The target is a DUF4430 domain-containing protein from Methanothrix.

Target sequence: MIFNRKSKDGRVKAEVYINYGDENESVNGQKRIKKAEVLINPGMSVLEILKMVSNIEYTPDESATGHMGSMITAIDGFKNDLTHFWLYYLREEDDGGWRLPMETPDSVLIKKNIMIAWRYHDLQEKGPGAAGNQVFGPFYSKECIARVKRCNRQF

Starting minibinder sequence: MKLYRVDLYERNKKTGEIERLVRIEVIGPDAREYAEDDARHLAKEYQSDDPDIEFFVIITELDQ

Computed backbone of the complex, before any changes:
């Protein structure tokens, strides 16, 4: 990607969190977590921002005629399969929590400072709740969110 | 356990100004290998048509 330098004033900050799932990186009980801060020109899409900080696969690509939206199929080698898939969540500073957008990531343009969380969901993973049903969101609980923040602030 | 930080900087060769555009922090198993992958990715993704602008990447290992 060629980075455009023409709009220095009015740049915004995107904070991107990537949670690769609890079971995929646990050799010693440690979780793989990436946090990225990116200065962007206003009007970049969520997809473009993710591409700046990770190796992604998505379909259909930008060359497709009649394109209706791109879906992520892999981030950093973690590919969608029968039981795993990527979702993203957005949070602005004034929001009370994370929201799950209805739009594909190439369709959402970022014009203000934002937090973006990508999560590799496992349909077989039990979330909090009586039935162990899948819980949507970047993290299961306040405790999981605190763990991510603690990892990012250990140093 | 170690944190790896990958920073991408933009330098204006005419003015000497340097600005950090990207900071990636990775923790977890094999974090060094992942940080090296991220550094290569940033170097590939950040290119400029402006001959006065260059990009460079720095990896820093931070102790717990």

None of these binders has been made or tested, so all structures and effects on binding are predictions.

The first step is H41W, following which the complex is predicted to be about equally stable. On the binder's helix, H41 hydrogen-bonds to target N55 and the backbone of K51 and S54, and rests against V53 through N55. Tryptophan gives up those bonds but spreads over target M52 through N55, so extra packing may offset the lost polar contacts. The starting design remains the running best.

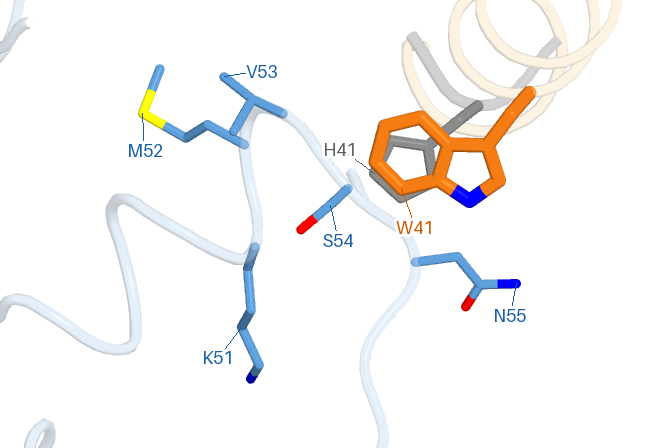
H41W beside target K51 through N55, with the old side chain in gray, the new one in orange and target residues in blue. In every panel, a dashed line is a polar contact in that particular model; the description keeps to bonds found in a majority of the models.

The predicted outcome of the next step, G28M, is a large loss of binding. G28, in the loop after the binder's second strand, only grazes target K31, and with methionine the binder cannot be placed reliably. The loop may need glycine's backbone freedom, or lack room for a side chain. G28 stays.

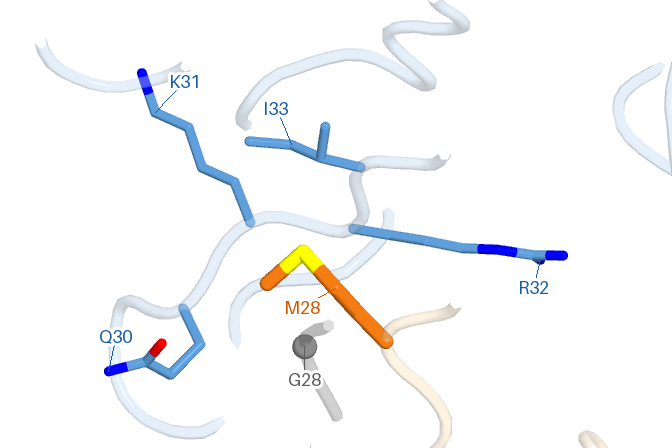
G28M laid onto the earlier design's pose, near target Q30 through I33.

With F55M, the modelled affinity stays about where it was. F55, on the binder's third strand, brushes target F3, while methionine makes no lasting contact with the target. That aromatic contact apparently contributes little. The edit is not kept.

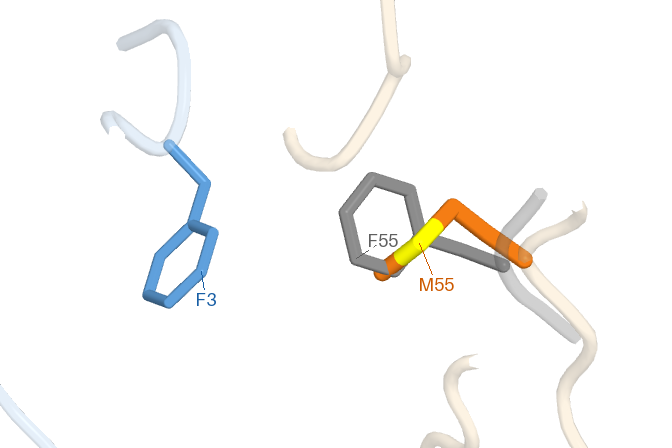
F55M and target F3.

With L21K and I27L applied together, predicted binding is greatly reduced. Both sit on the binder's second strand and retain their backbone hydrogen bonds, to target L39 and I33 respectively. L27 adds contact with target C151, but K21 trades leucine's packing against target F3 for a positive charge near target R11. The binder shifts, and its E10 loses the salt bridge to target R5. Repulsion and lost hydrophobic contact are plausible causes, though neither edit is tried alone. Both are dropped.

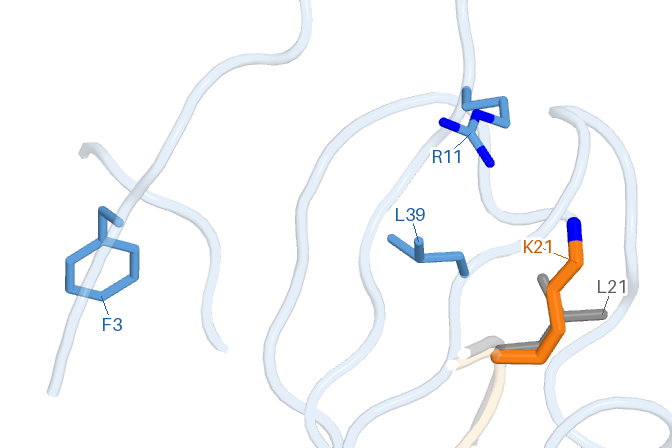
L21K with target F3, R11 and L39.

Following P29R and H41T, the modelled complex is far less stable. The binder's loop residue P29 had rested against target E25 and Q30, and H41 against target V53 through N55; the variant has no dependable placement. Arginine may loosen a loop that proline stiffens, and threonine may be too short to replace either histidine's bonds or its packing. The effects cannot be separated, and neither edit is kept.

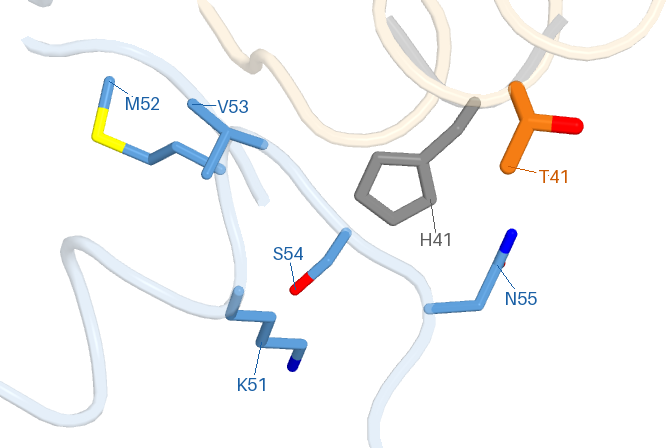
H41T laid onto the earlier design's pose, beside target K51 through N55.

The computed outcome of I24E is a large loss of binding. I24 projects from the binder's second strand against target K34 and V53. Glutamate might in principle pair with the lysine, yet no convincing complex emerges. This suggests that the site needs a nonpolar side chain against the valine and the lysine's hydrocarbon stem. I24 is retained.

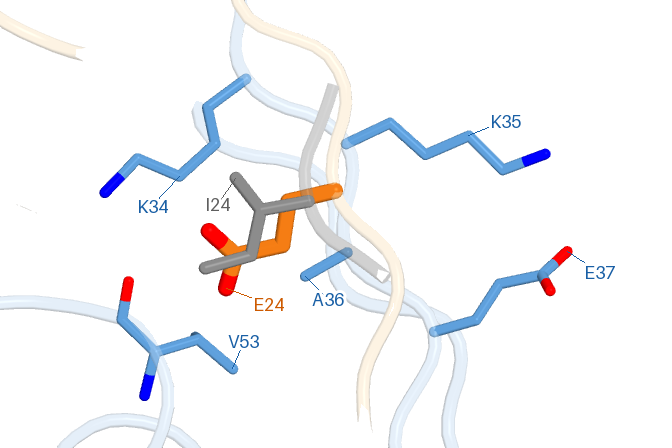
I24E laid onto the earlier design's pose, with target K34 through E37 and V53.

With I24T and D49E, the predicted affinity falls sharply. The binder's position on the target is again uncertain. Threonine keeps isoleucine's branched shape but offers target K34 and V53 a smaller, more polar surface. D49E merely lengthens an acidic loop residue that skims target I2. Given the previous step, I24T is the likelier cause, although it is not isolated. Both edits are discarded.

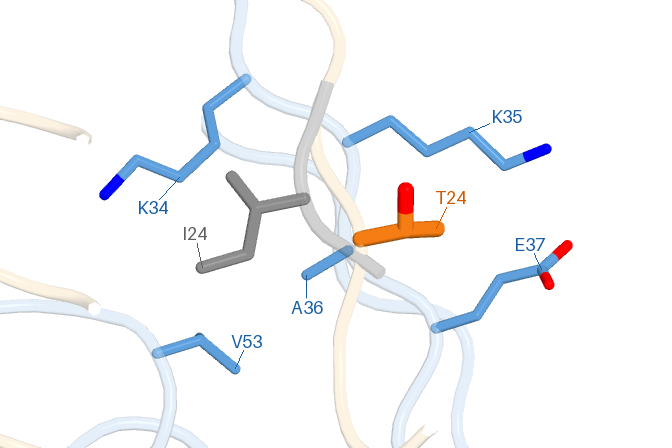
I24T laid onto the earlier design's pose, with target K34 through E37 and V53.

With D49V applied, binding is presumably maintained. Valine turns the binder loop's glancing contact with target I2 into hydrophobic packing, while binder P29 loses touch with target E25. The new contact suits isoleucine chemically but brings no evident net benefit, and D49 stays.

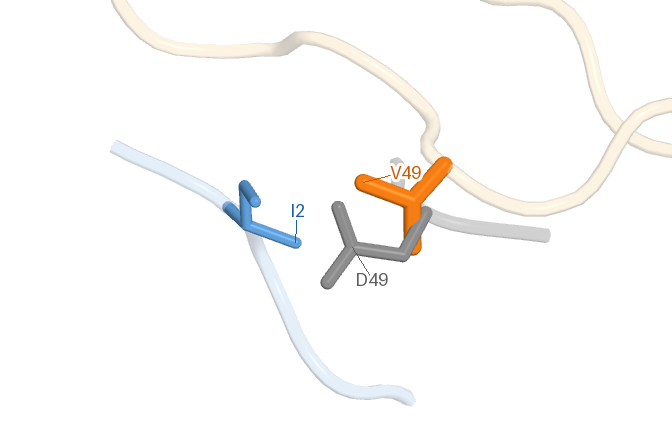
D49V and target I2.

Following L42I, the complex is expected to be about as stable as before. On the binder's helix, leucine just reaches target M52, and isoleucine lightly touches both M52 and V53. Neither isomer engages these residues closely, which may explain the similar result. The edit is set aside.

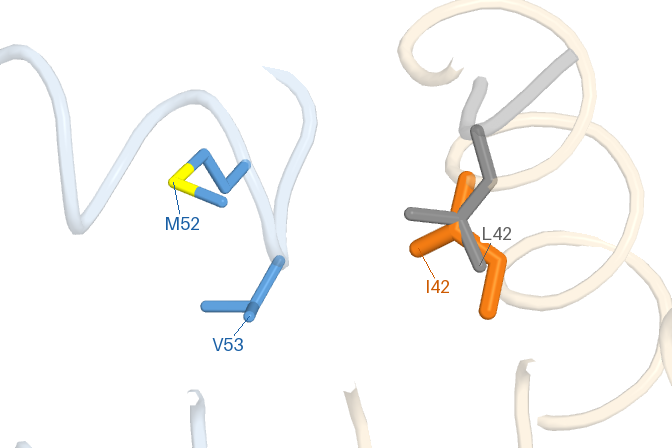
L42I beside target M52 and V53.

The predicted outcome of Q64L is no real change in binding. Glutamine at the binder's C-terminus has no persistent partner on the target, and leucine only grazes target Q154. A nonpolar side chain seems to find little to bury against here, and the edit is not adopted.

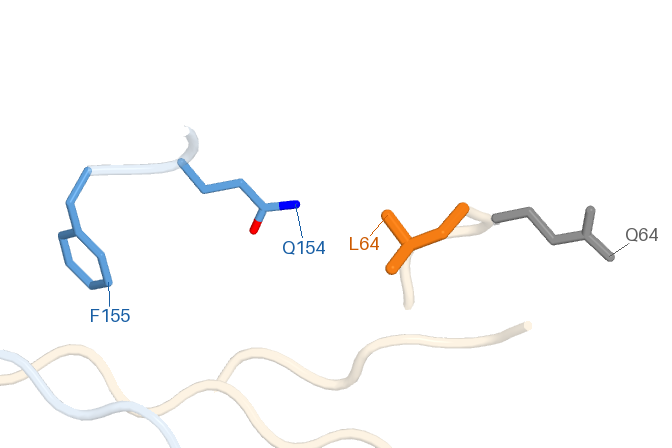
Q64L near target Q154 and F155.

With I53W and L62F, the computed affinity is essentially unchanged. Neither original residue, both on the binder's third strand, is in regular contact with the target. W53 now lies against target R5, a reasonable partner for an aromatic ring, while F62 still makes no lasting contact. Binder E10 gains a salt bridge to target R11 and binder P29 loses its contact with target E25. These changes bring no clear advantage, so neither edit is carried forward.

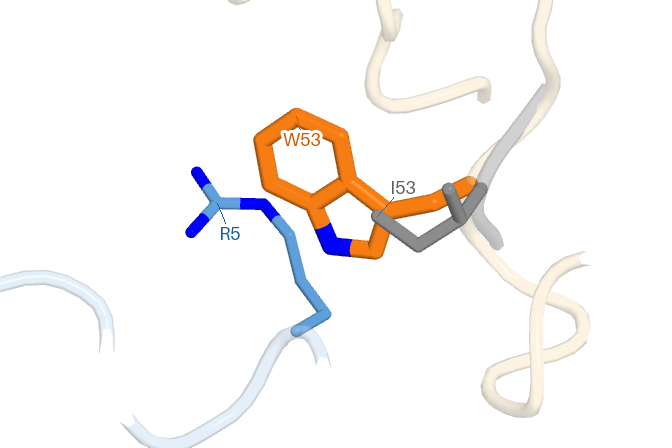
I53W and target R5.

With K14R applied, modelled binding holds at about the same level. The edit preserves the positive charge in a binder loop where neither side chain engages the target, consistent with the lack of effect. The starting design is still the running best.

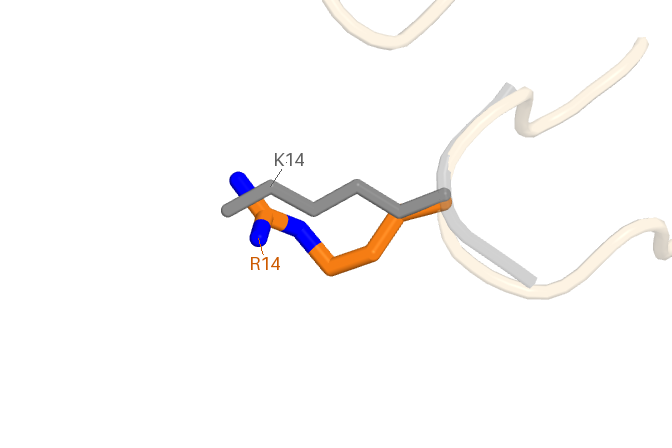
K14R, with no target residue close enough to be drawn.

Following G28D and H41Q, the predicted complex is much less stable. Binder D28 brushes target R32 where glycine brushed K31. Binder Q41 only skims target K51 and S54, with neither histidine's hydrogen bonds nor tryptophan's packing. The binder shifts: its L21 leaves target F3 for L39, and its E10 pairs with target R11 instead of R5. Either edit could be responsible, particularly as replacing G28 alone was already costly. Both are rejected.

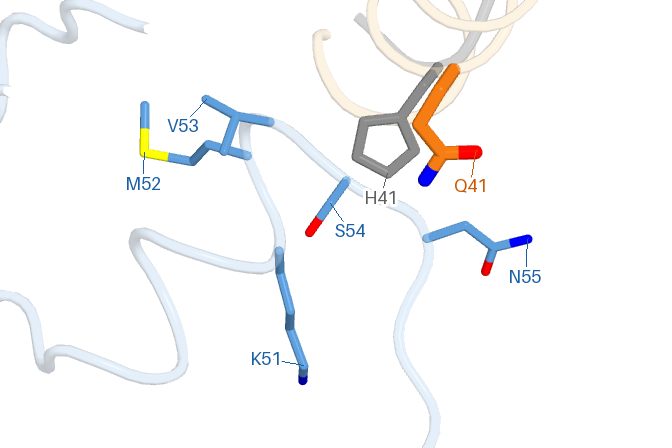
H41Q beside target K51 through N55.

The expected outcome of E25R is a severe loss of binding. Binder E25 pairs with target K35 through the backbone, a bond arginine could also make, yet the variant finds no reliable binding position. The reversed charge may be unwelcome near target K35 and R153, though the backbone contact itself does not explain the result. E25 stays.

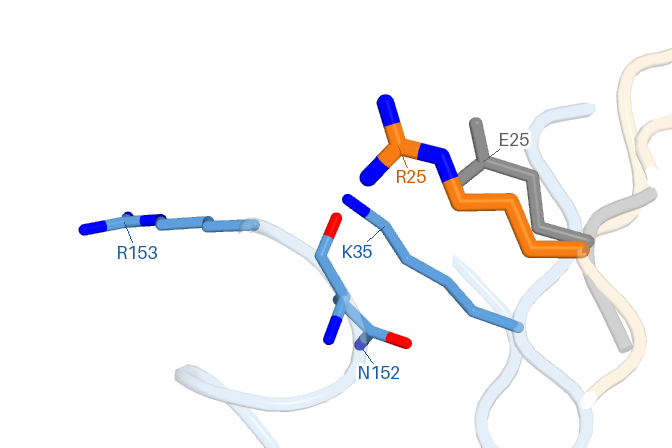
E25R laid onto the earlier design's pose, near target K35, N152 and R153.

With R23Y and F55V, the modelled affinity drops steeply. Y23, on the binder's second strand, keeps the backbone bond to target E37 and adds packing against it, while binder V55 loses phenylalanine's faint contact with target F3. The binder shifts, and its L21 and Y46 also lose contact with F3. Removing a positive charge beside E37 could matter, as could shrinking position 55 further than the tolerated methionine did. Neither edit is kept.

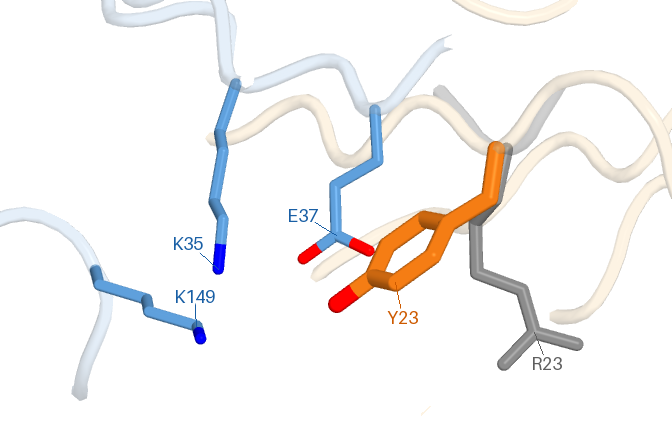
R23Y with target K35, E37 and K149.

With D30K applied, predicted binding is enhanced. Neither aspartate nor lysine in this binder loop makes sustained contact with the target. Elsewhere, binder V26 comes to rest against target K34, and binder M1 loses contact with target Q30. The contacts do not clearly explain the gain; an indirect effect of charge or loop shape is possible. The D30K variant becomes the running best.

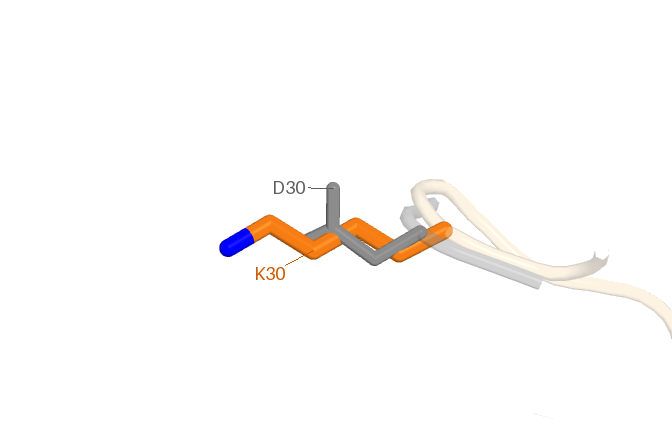
D30K, with no target residue close enough to be drawn.

Following E45M and D63P, made on top of D30K, the complex is predicted to be more stable. On the binder's helix, E45 hydrogen-bonded to the backbone of target M1. Methionine instead nestles against target M1, K51 and M52, whose sulfur-containing side chains and lysine stem suit a flexible nonpolar partner. Position 63, near the binder's C-terminus, has no steady contact before or after. E45M is therefore the more plausible source of the gain, but it is not tried alone. Both edits are carried forward.

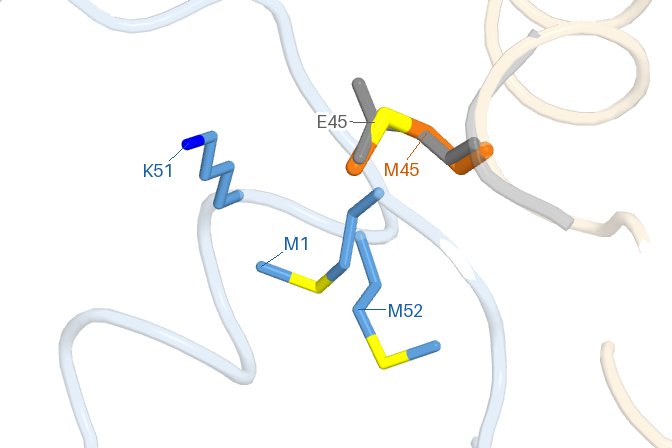
E45M with target M1, K51 and M52.

The best design overall carries D30K, E45M and D63P. Its interface is modelled with confidence, and it is predicted to bind far better than the starting design.

Final sequence: MKLYRVDLYERNKKTGEIERLVRIEVIGPKAREYAEDDARHLAKMYQSDDPDIEFFVIITELPQ

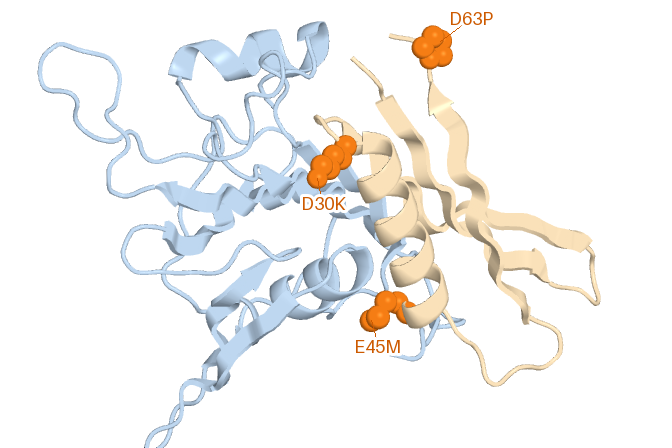
The final complex, with the target in pale blue, the binder in pale orange and the side chains that differ from the start as orange spheres.

For this target, the predictions favor a binder strand that pairs along the target's own, with binder L21, R23, E25 and I27 making backbone hydrogen bonds to target L39, E37, K35 and I33. Side chains on this strand matter too. Position 24 appears to need a hydrophobic residue against target K34, A36 and V53. The favored designs also keep leucine at 21 against target F3, arginine at 23, glutamate at 25 and glycine at 28.

On the binder's helix, the predictions support histidine at 41 against target K51 and V53 through N55, with tryptophan tolerated. The best design adds methionine at 45 against target M1, K51 and M52, and retains binder Y46 on target F3 and M52, with the backbone of binder Q47 bonded to F3. Acidic binder residues meet the target's basic ones: E10 and E19 at R5 and R11, and D38 at K34. Lysine is preferred to aspartate at binder position 30, for reasons that remain unclear.

The predictions argue against a charged or small polar residue at binder position 24, arginine at 25 and replacing G28. Lysine at 21, tyrosine at 23, arginine at 29 and threonine or glutamine at 41 are also suspect, although each appears only in a paired edit. Extra hydrophobic contact at the margins, at binder positions 49, 53 and 64, brings no clear predicted gain.